# Side-chain swaps in a minibinder against a MOSC domain-containing protein

The target was a MOSC domain-containing protein from Pseudomonadota.

Target sequence: MQSLPHQSILAKLLAGPVGPGRLTWIGLRPSRKAPMLTPASALFVAGQGIEGDRYKTQRNGPRQVTLIAAEDLAAIASFMGRDVSPELLRRNLVTSRLNLNALKERRILIGEVVLEASGECAPCSQMEANLGPGGYNAVRGRGGLTARIITGGEVRLGDAIERVENWPPPAAT

Starting binder: NRVVAELEQLPYTDEDDREDARNLVDTYRRFARYLSGEDPDDEEFLPATEADLESTDQMMRFILEDAENYNADQAEAQ

A model of the two together, with the target as the first chain:
């Protein structure tokens, strides 16, 4: 019998191995209307955002970095019967071979940078206009994650991406 | 839902954030109607799970937090 809530059978399943994955694409939004820039590297600033991206916060806002899995982009494209680029969804990072659902409420290590997942990128009705009929439904549940930057540094294409293990710390001690 | 009303009370708010909040409020309302057991053929709701409702609510709260931060930053610039 599992004797502690954080040691439940479900908690053990959720902690099961994942990744590591790889960073395959970086996108920056210089302004709300500008085309995205797609650099080979970017500087992540703890508590603030990605240098060169339009999202900026001095108050540790929750949407400093957005991530989506390449596998989810492929699924969205398949459902829509068209190409769906990460620029179309205006995400910052595309990952491969990493189950982002296993990173909800967890910390994420990319090179020396540590992120903390803050929530999901939920679609709104505007997604239908952007992708066309069925776009909202194609993205919901697979639109990616938002995160805060805990530890800054440079992130580069090809960096390994992995869940930080043993975080959050067990609450029962 | 209070997100749109709270955004309209802020003296400094990005209009795109207001539009995003309105779109998410519409989505949230339709999910809530579906989950309450109302007739699924009613055009005023969207099929959803509790997780869809929770993630939509969370995004509305993030937009409100960022709008409040933007408003605070603009007030300091005065």
């Amino acid at each position: 019998m599992q004797s502690l809530p954080h040691q439940s059978i479900l908690a053990k399943l959720l902690a099961g191995p994942v990744g590591p994955g790889r960073l395959t694409w970086i996108g920056l939004r210089p302004s709300r209307k500008a085309p995205m820039l797609t650099p080979a590297s970017a500087l992540f600033v703890a508590g603030q955002g990605i240098e060169g991206d339009r999202y900026k916060t001095q108050r540790n806002g929750p949407r400093q970095v957005t991530l989506i899995a390449a596998e989810d982009l492929a699924a969205i494209a398949s459902f829509m019967g068209r190409d769906v680029s990460p620029e179309l969804l205006r995400r910052n990072l595309v990952t491969s071979r990493l189950n982002l659902n296993a990173l909800k409420e967890r910390r994420i290590l990319i090179g020396e940078v540590v992120l903390e997942a803050s929530g999901e990128c939920a679609p709104c009705s505007q997604m239908e206009a952007n992708l066309g009929p069925g776009g909202y439904n194609a993205v919901r549940g697979r639109g990616g994650l938002t995160a805060r930057i805990i530890t800054g540094g440079e992130v580069r294409l090809g960096d390994a991406i992995e869940r930080v293990e043993n975080w959050p710390p067990p609450a029962a001690t | 839902n209070r997100v749109v009303a709270e955004l309209e009370q802020l003296p400094y708010t990005d209009e795109d954030d207001r539009e995003d909040a309105r779109n998410l409020v519409d989505t949230y309302r339709r999910f809530a109607r579906y989950l309450s057991g109302e007739d699924p053929d009613d055009e005023e709701f969207l099929p959803a799970t509790e997780a869809d409702l929770e993630s939509t609510d969370q995004m509305m709260r993030f937009i409100l937090e960022d709008a409040e931060n933007y408003n605070a930053d603009q007030a300091e610039a005065q």

Every structure and binding outcome here was predicted by computation, and none was measured.

1. Our first candidate made three swaps in the starting binder: N23→H, T27→V and I63→L. This variant showed greatly reduced predicted binding. On the binder's second helix, N23 had rested against target C124, while T27 grazed target C124 and S125. On the third helix, I63 only brushed target R63. The candidate could not be placed reliably on the target, and we cannot single out one swap. The starting design remained the parent, meaning the best design so far.

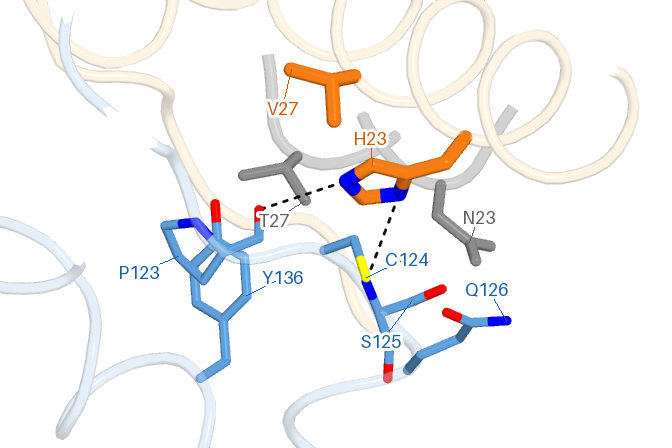
N23→H and T27→V near target P123, C124, S125, Q126 and Y136, with old side chains gray, new ones orange and target residues blue. In every panel, a dashed line is a polar contact in that particular model; a bond that most other predictions lack is treated as absent in the text.

2. With N69→D, the binder was predicted to bind about as before. In the parent's third helix, N69 lay against target R59. The aspartate reached along target loop residues T57 to R59, hydrogen bonding to T57 and to the backbone of Q58 and R59. Elsewhere, binder D17 lost its salt bridge to target R32, which may have offset those gains. The swap was not kept.

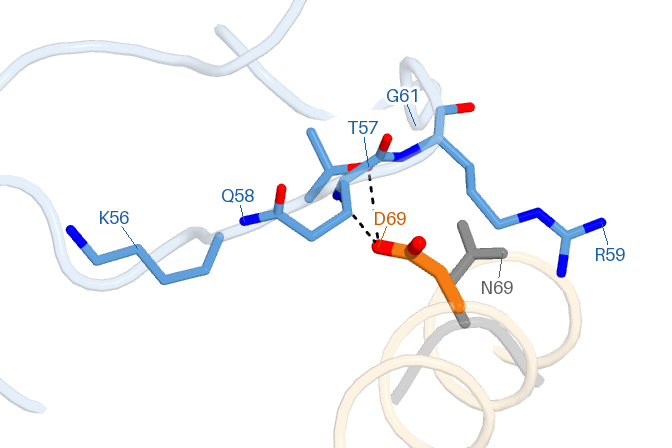
N69→D beside target K56, T57, Q58, R59 and G61.

3. Next came F62→W, and here predicted binding worsened. The parent's phenylalanine, on the third helix, nestled against target P62, R63, S118 and G119. Tryptophan is also aromatic, but its larger ring system may not have fitted that patch. With no dependable model of the complex, this remained an inference. The parent kept F62.

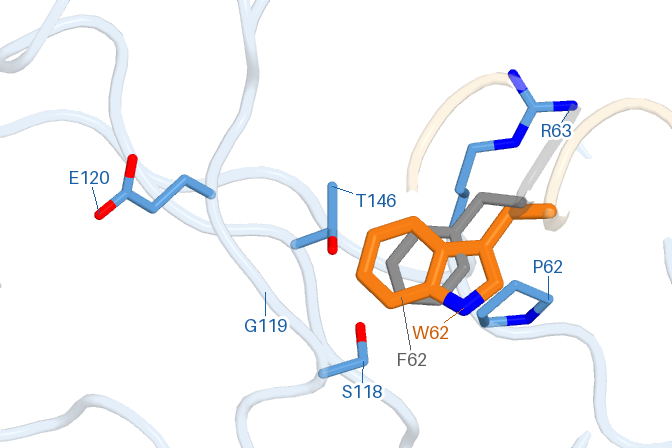
F62→W among target P62, R63, S118, G119, E120 and T146.

4. D66→F: a far worse binder, by prediction. One helical turn beyond binder F62, D66 had leaned on target Y55, hydrogen bonded to it and formed a salt bridge with target R63. The variant's placement was uncertain, but phenylalanine can supply neither polar interaction, which probably explained the loss. D66 stayed.

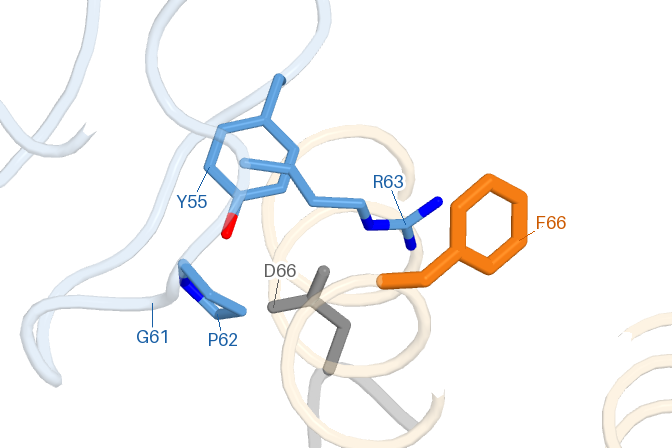
D66→F laid onto the parent's pose, with target Y55, G61, P62 and R63.

5. The D17→E variant showed sharply reduced binding in the prediction. D17, on the binder's second helix, had paired with target R32. Glutamate keeps the charge and adds just one methylene, so reach or local geometry may have mattered, although no trustworthy structure emerged to show how. The parent stood.

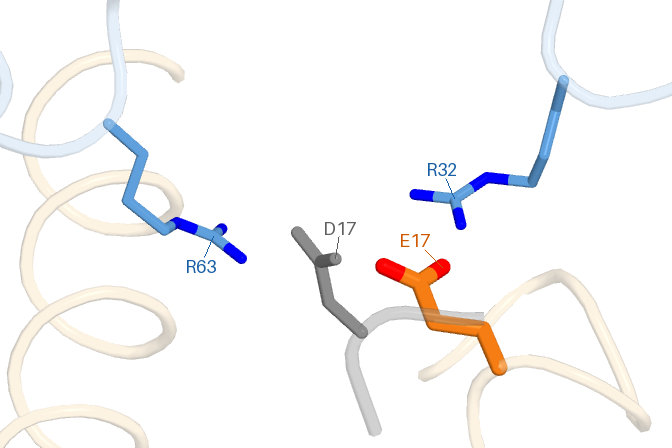
D17→E overlaid on the parent's pose, with target R32 and R63.

6. With L46→S, F62→I and E65→H, the binder was expected to bind much less avidly. Its loop residue L46 had only skimmed target Y136. The other two had more to lose: F62 filled the patch around target P62, and E65 touched that same proline while pairing with target R148. Giving up both the phenyl ring and the negative charge was a plausible cause, but the swaps came together and the pose was unreliable. None was kept.

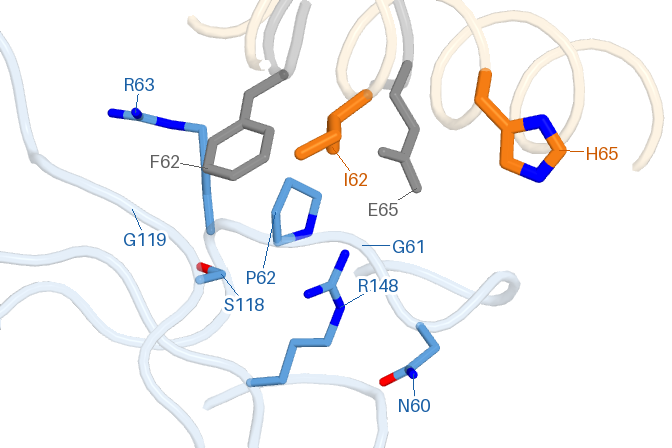
F62→I and E65→H near target N60, G61, P62, R63, S118, G119 and R148.

7. For N69→R with A72→G, computed binding fell steeply. Both original residues had rested on target R59, and the candidate had no convincing bound arrangement. Arginine could have been repelled by that positive neighbor, while glycine removes a methyl group and tends to loosen a helix. Either might have contributed, and the parent was unchanged.

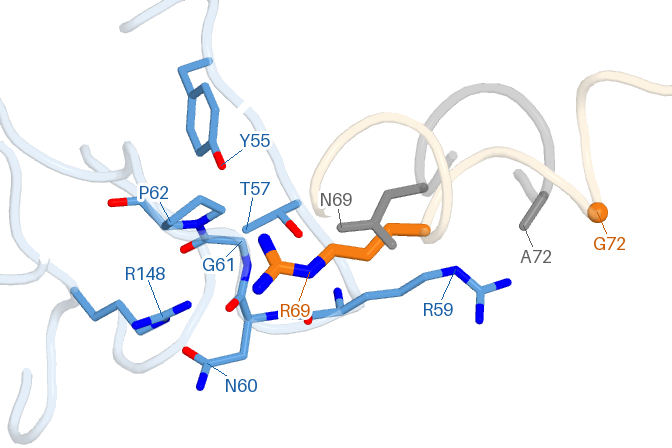
N69→R and A72→G laid onto the parent's pose, with target Y55, T57, R59, N60, G61, P62 and R148.

8. L24→Y with E44→I: a better predicted binder. On the second helix, L24 had contacted only target C124. Tyrosine spread across target A122, P123 and C124 and hydrogen bonded to the backbone of A122. In the binder's loop, E44 had lacked a steady partner, whereas isoleucine settled against target E128, perhaps because like charges no longer met. Salt bridges shifted too: binder D17 moved from target R32 to R63, and binder D16 and E19 picked up target R54 and R32, respectively. Either swap could have driven the gain, and both entered the new parent.

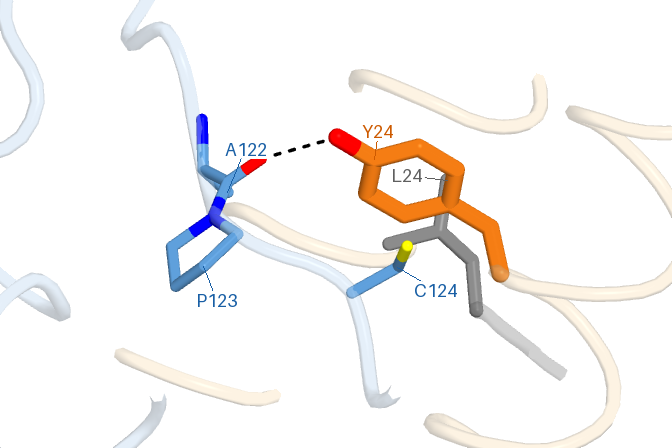
L24→Y beside target A122, P123 and C124.

9. The variant carrying D52→L and S55→A showed much weaker modelled binding. On the third helix, D52 had lain against target R140 in a salt bridge, while S55 made only glancing contact with target E120 and A122. Leucine cannot pair with arginine's charge, making that the likelier cause, though the swaps were not separated and the complex was poorly defined. Both were dropped.

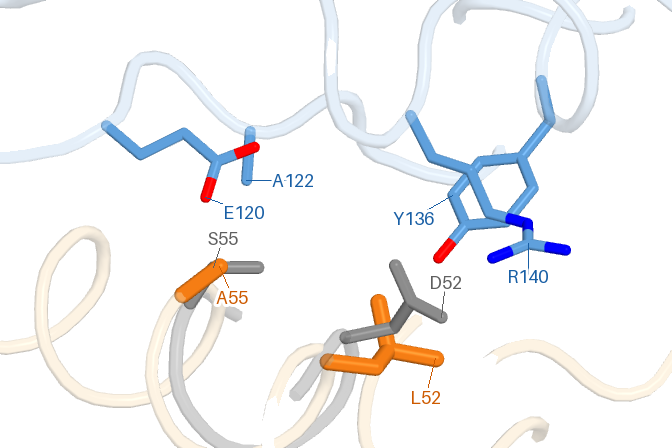
D52→L and S55→A overlaid on the parent's pose, with target E120, A122, Y136 and R140.

10. With T27→Y and F45→A, the binder was predicted to bind far less avidly. In this parent, T27 sat against target C124 and Y136 and hydrogen bonded to both the side chain and backbone of target S125. Binder F45, in the loop, also met target Y136. Tyrosine may have crowded a site suited to a small hydroxyl-bearing residue, and alanine may have left a gap, but there was no firm pose to check. Neither was kept.

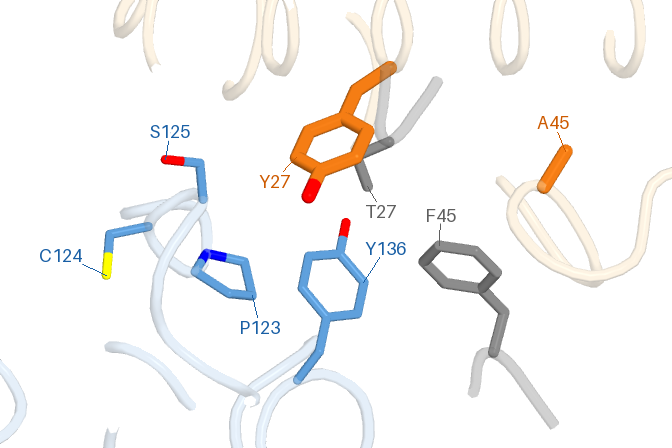
T27→Y and F45→A near target P123, C124, S125 and Y136.

11. Then came N69→W, for which predicted binding worsened greatly. Tryptophan retained the contact with target R59 and extended to target N60 and G61. However, binder A72 came away from target R59, and binder D17 lost its salt bridge to target R63. The bulky ring may have gained its local contacts by disturbing the wider fit. N69 stayed.

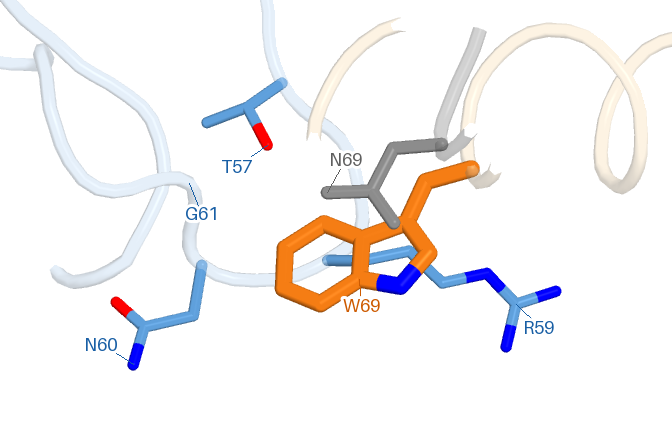
N69→W beside target T57, R59, N60 and G61.

12. P47→G: a better binder, as computed. This loop position hydrogen bonded through its backbone to target R140 both before and after. The changes were nearby: binder I44 reached target S125 and binder A48 met target R140, while binder D52 kept its salt bridge to that arginine but no longer packed against it. Freed from proline's rigid ring, the loop may have settled more comfortably. This candidate became the parent.

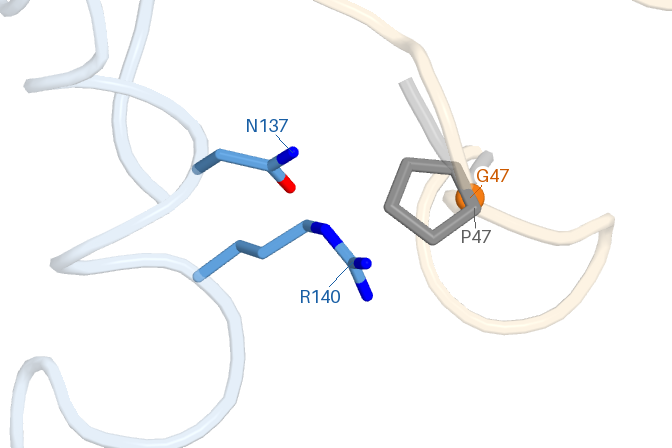
P47→G with target N137 and R140.

13. The E19→D and S55→W variant showed essentially unchanged predicted binding. On the second helix, the shorter acid preserved the salt bridge to target R32. On the third, tryptophan hydrogen bonded to target E120, as serine had, and added packing against target E120 and G141. Binder D52 and Q58 also gained contact with target R140 and G119, respectively. The contacts did not explain why no benefit followed, and the parent was retained.

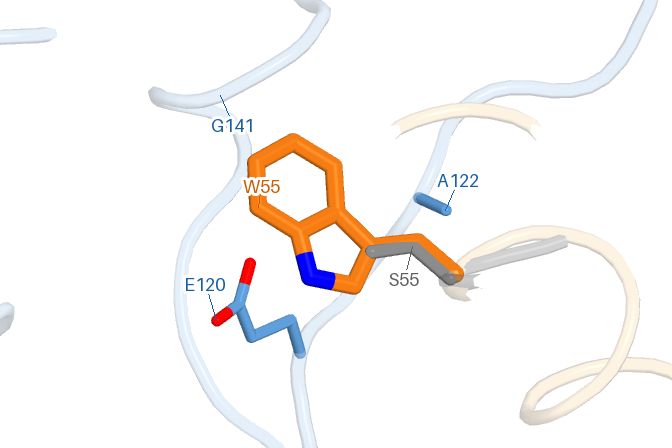
S55→W near target E120, A122 and G141.

14. With L46→A and N69→D, the binder was expected to bind much as its parent did. Alanine preserved the loop's hydrogen bond to target N137, which came from the binder's backbone. Aspartate again bonded along target T57 to R59, this time adding a salt bridge to R59. Binder D73 lost its own bridge to that arginine, so one acid may simply have taken another's place. Neither swap was carried forward.

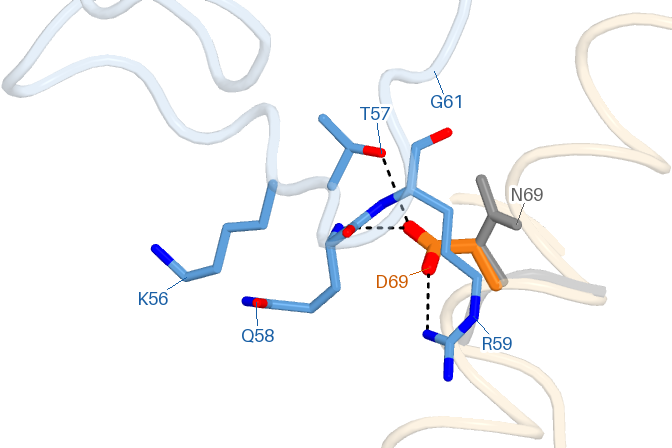
N69→D alongside target K56, T57, Q58, R59 and G61.

15. For F31→I, Y70→H and D73→E together, predicted binding improved. Binder position 31 only grazed target Y136 either way. On the third helix, Y70 had no lasting contact, whereas histidine hydrogen bonded to the backbone of target K56. Position 73 traded its salt bridge with target R59 for packing on target Q58 and a hydrogen bond to that residue's backbone. Farther off, binder D20 replaced D16 as a salt-bridge partner of target R32, binder I44 shifted from target S125 to Y136, and binder L46 lost its bond to target N137. The new bonds to the target's loop backbone may have helped, but no swap was tested alone. All three passed into the new parent.

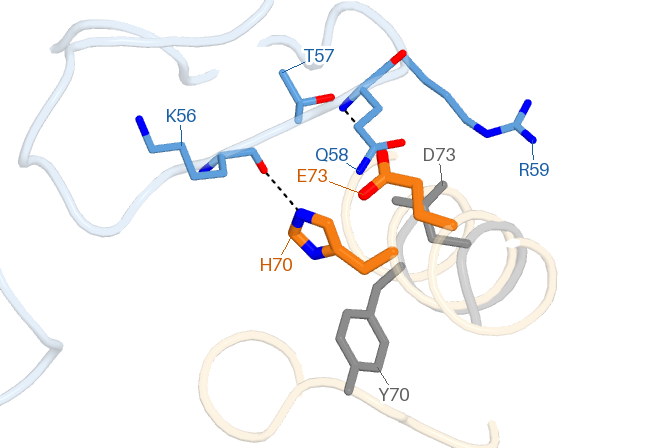
D73→E and Y70→H with target K56, T57, Q58 and R59.

16. D16→F with F45→T: a worse predicted binder. On the second helix, phenylalanine still lay against target R32, but the backbone hydrogen bond to it and the salt bridge to target R54 were gone. In the loop, threonine touched target Y136 but not S125, where F45 had reached both. Binder D20 also lost a salt bridge to target R63. Contacts regained by binder T27, I44 and L46 apparently did not compensate, and the parent stood.

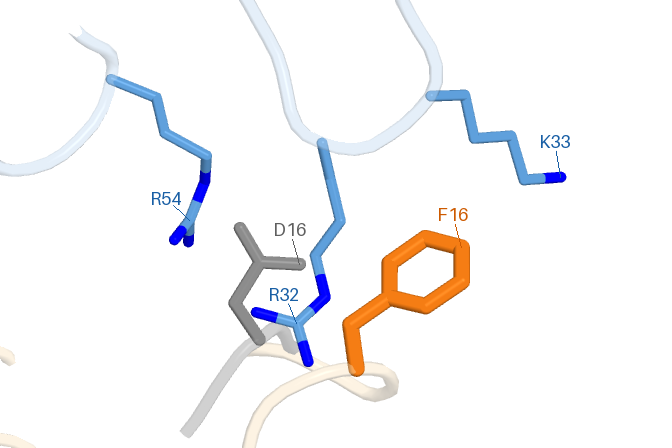
D16→F near target R32, K33 and R54.

17. The variant with Y24→L, F45→K and E73→W showed greatly reduced computed binding. Leucine touched only target C124, giving up tyrosine's packing on target A122 and P123 and its hydrogen bond. Lysine stayed against target Y136 and hydrogen bonded to target S125. Tryptophan rested on target Q58 without glutamate's bond to its backbone. Losing those bonds to the target's backbone was a plausible cause, though the swaps could not be weighed separately. None was kept.

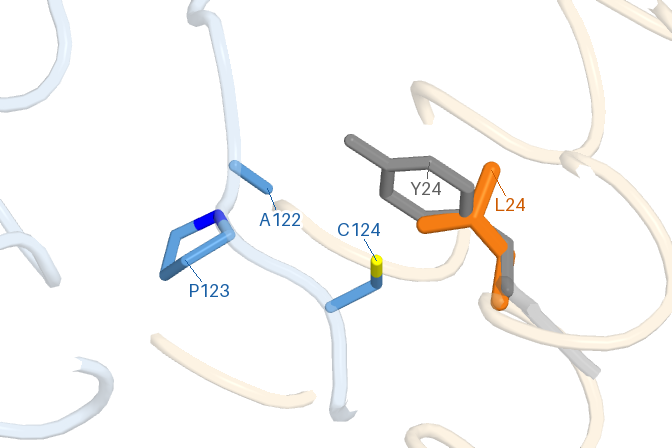
Y24→L beside target A122, P123 and C124.

The best design overall was candidate 15, which carried L24→Y, F31→I, E44→I, P47→G, Y70→H and D73→E. It was predicted to bind far better than the start, and its interface was modelled with confidence.

Final binder: NRVVAELEQLPYTDEDDREDARNYVDTYRRIARYLSGEDPDDEIFLGATEADLESTDQMMRFILEDAENHNAEQAEAQ

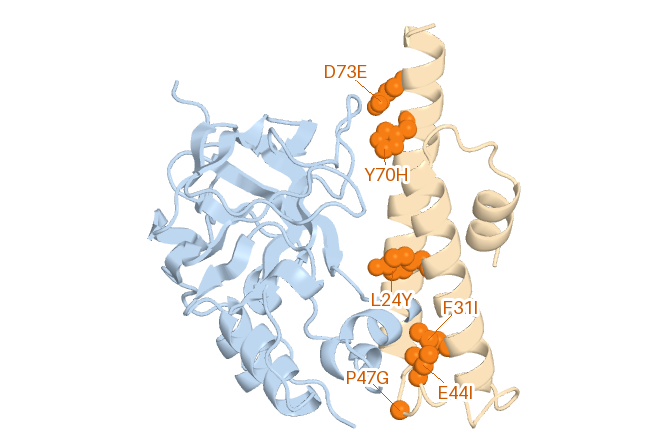
The whole final complex, with the target pale blue, the binder pale orange and side chains that differ from the start as orange spheres.

So what did this target want from a binder? Along the third helix, the predictions favored phenylalanine at 62 for the patch around target P62 and G119, with acids at 52, 65 and 66 facing target R140, R148 and R63, respectively. Toward that helix's end, they favored polar residues along the target's K56 to R59 loop: asparagine or aspartate at 69, with H70, E73 and E76 in the best design.

On the second helix, the favored design offered acids at 16 and 20 to target arginines, tyrosine at 24 to target A122 through C124, and threonine at 27 to target S125. Its loop placed hydrophobic I44 and F45 against target Y136, with flexible glycine at 47.

The predictions argued most directly against tryptophan at binder positions 62 and 69, phenylalanine at 66 and even glutamate at 17. Removing the acids at 16, 52 or 65, or the rings at 24 or 45, also fared poorly, though only in combination with other swaps. Added contact alone was not enough: the predictions tended to favor side chains whose size, charge and hydrogen bonding suited their own patch of the target.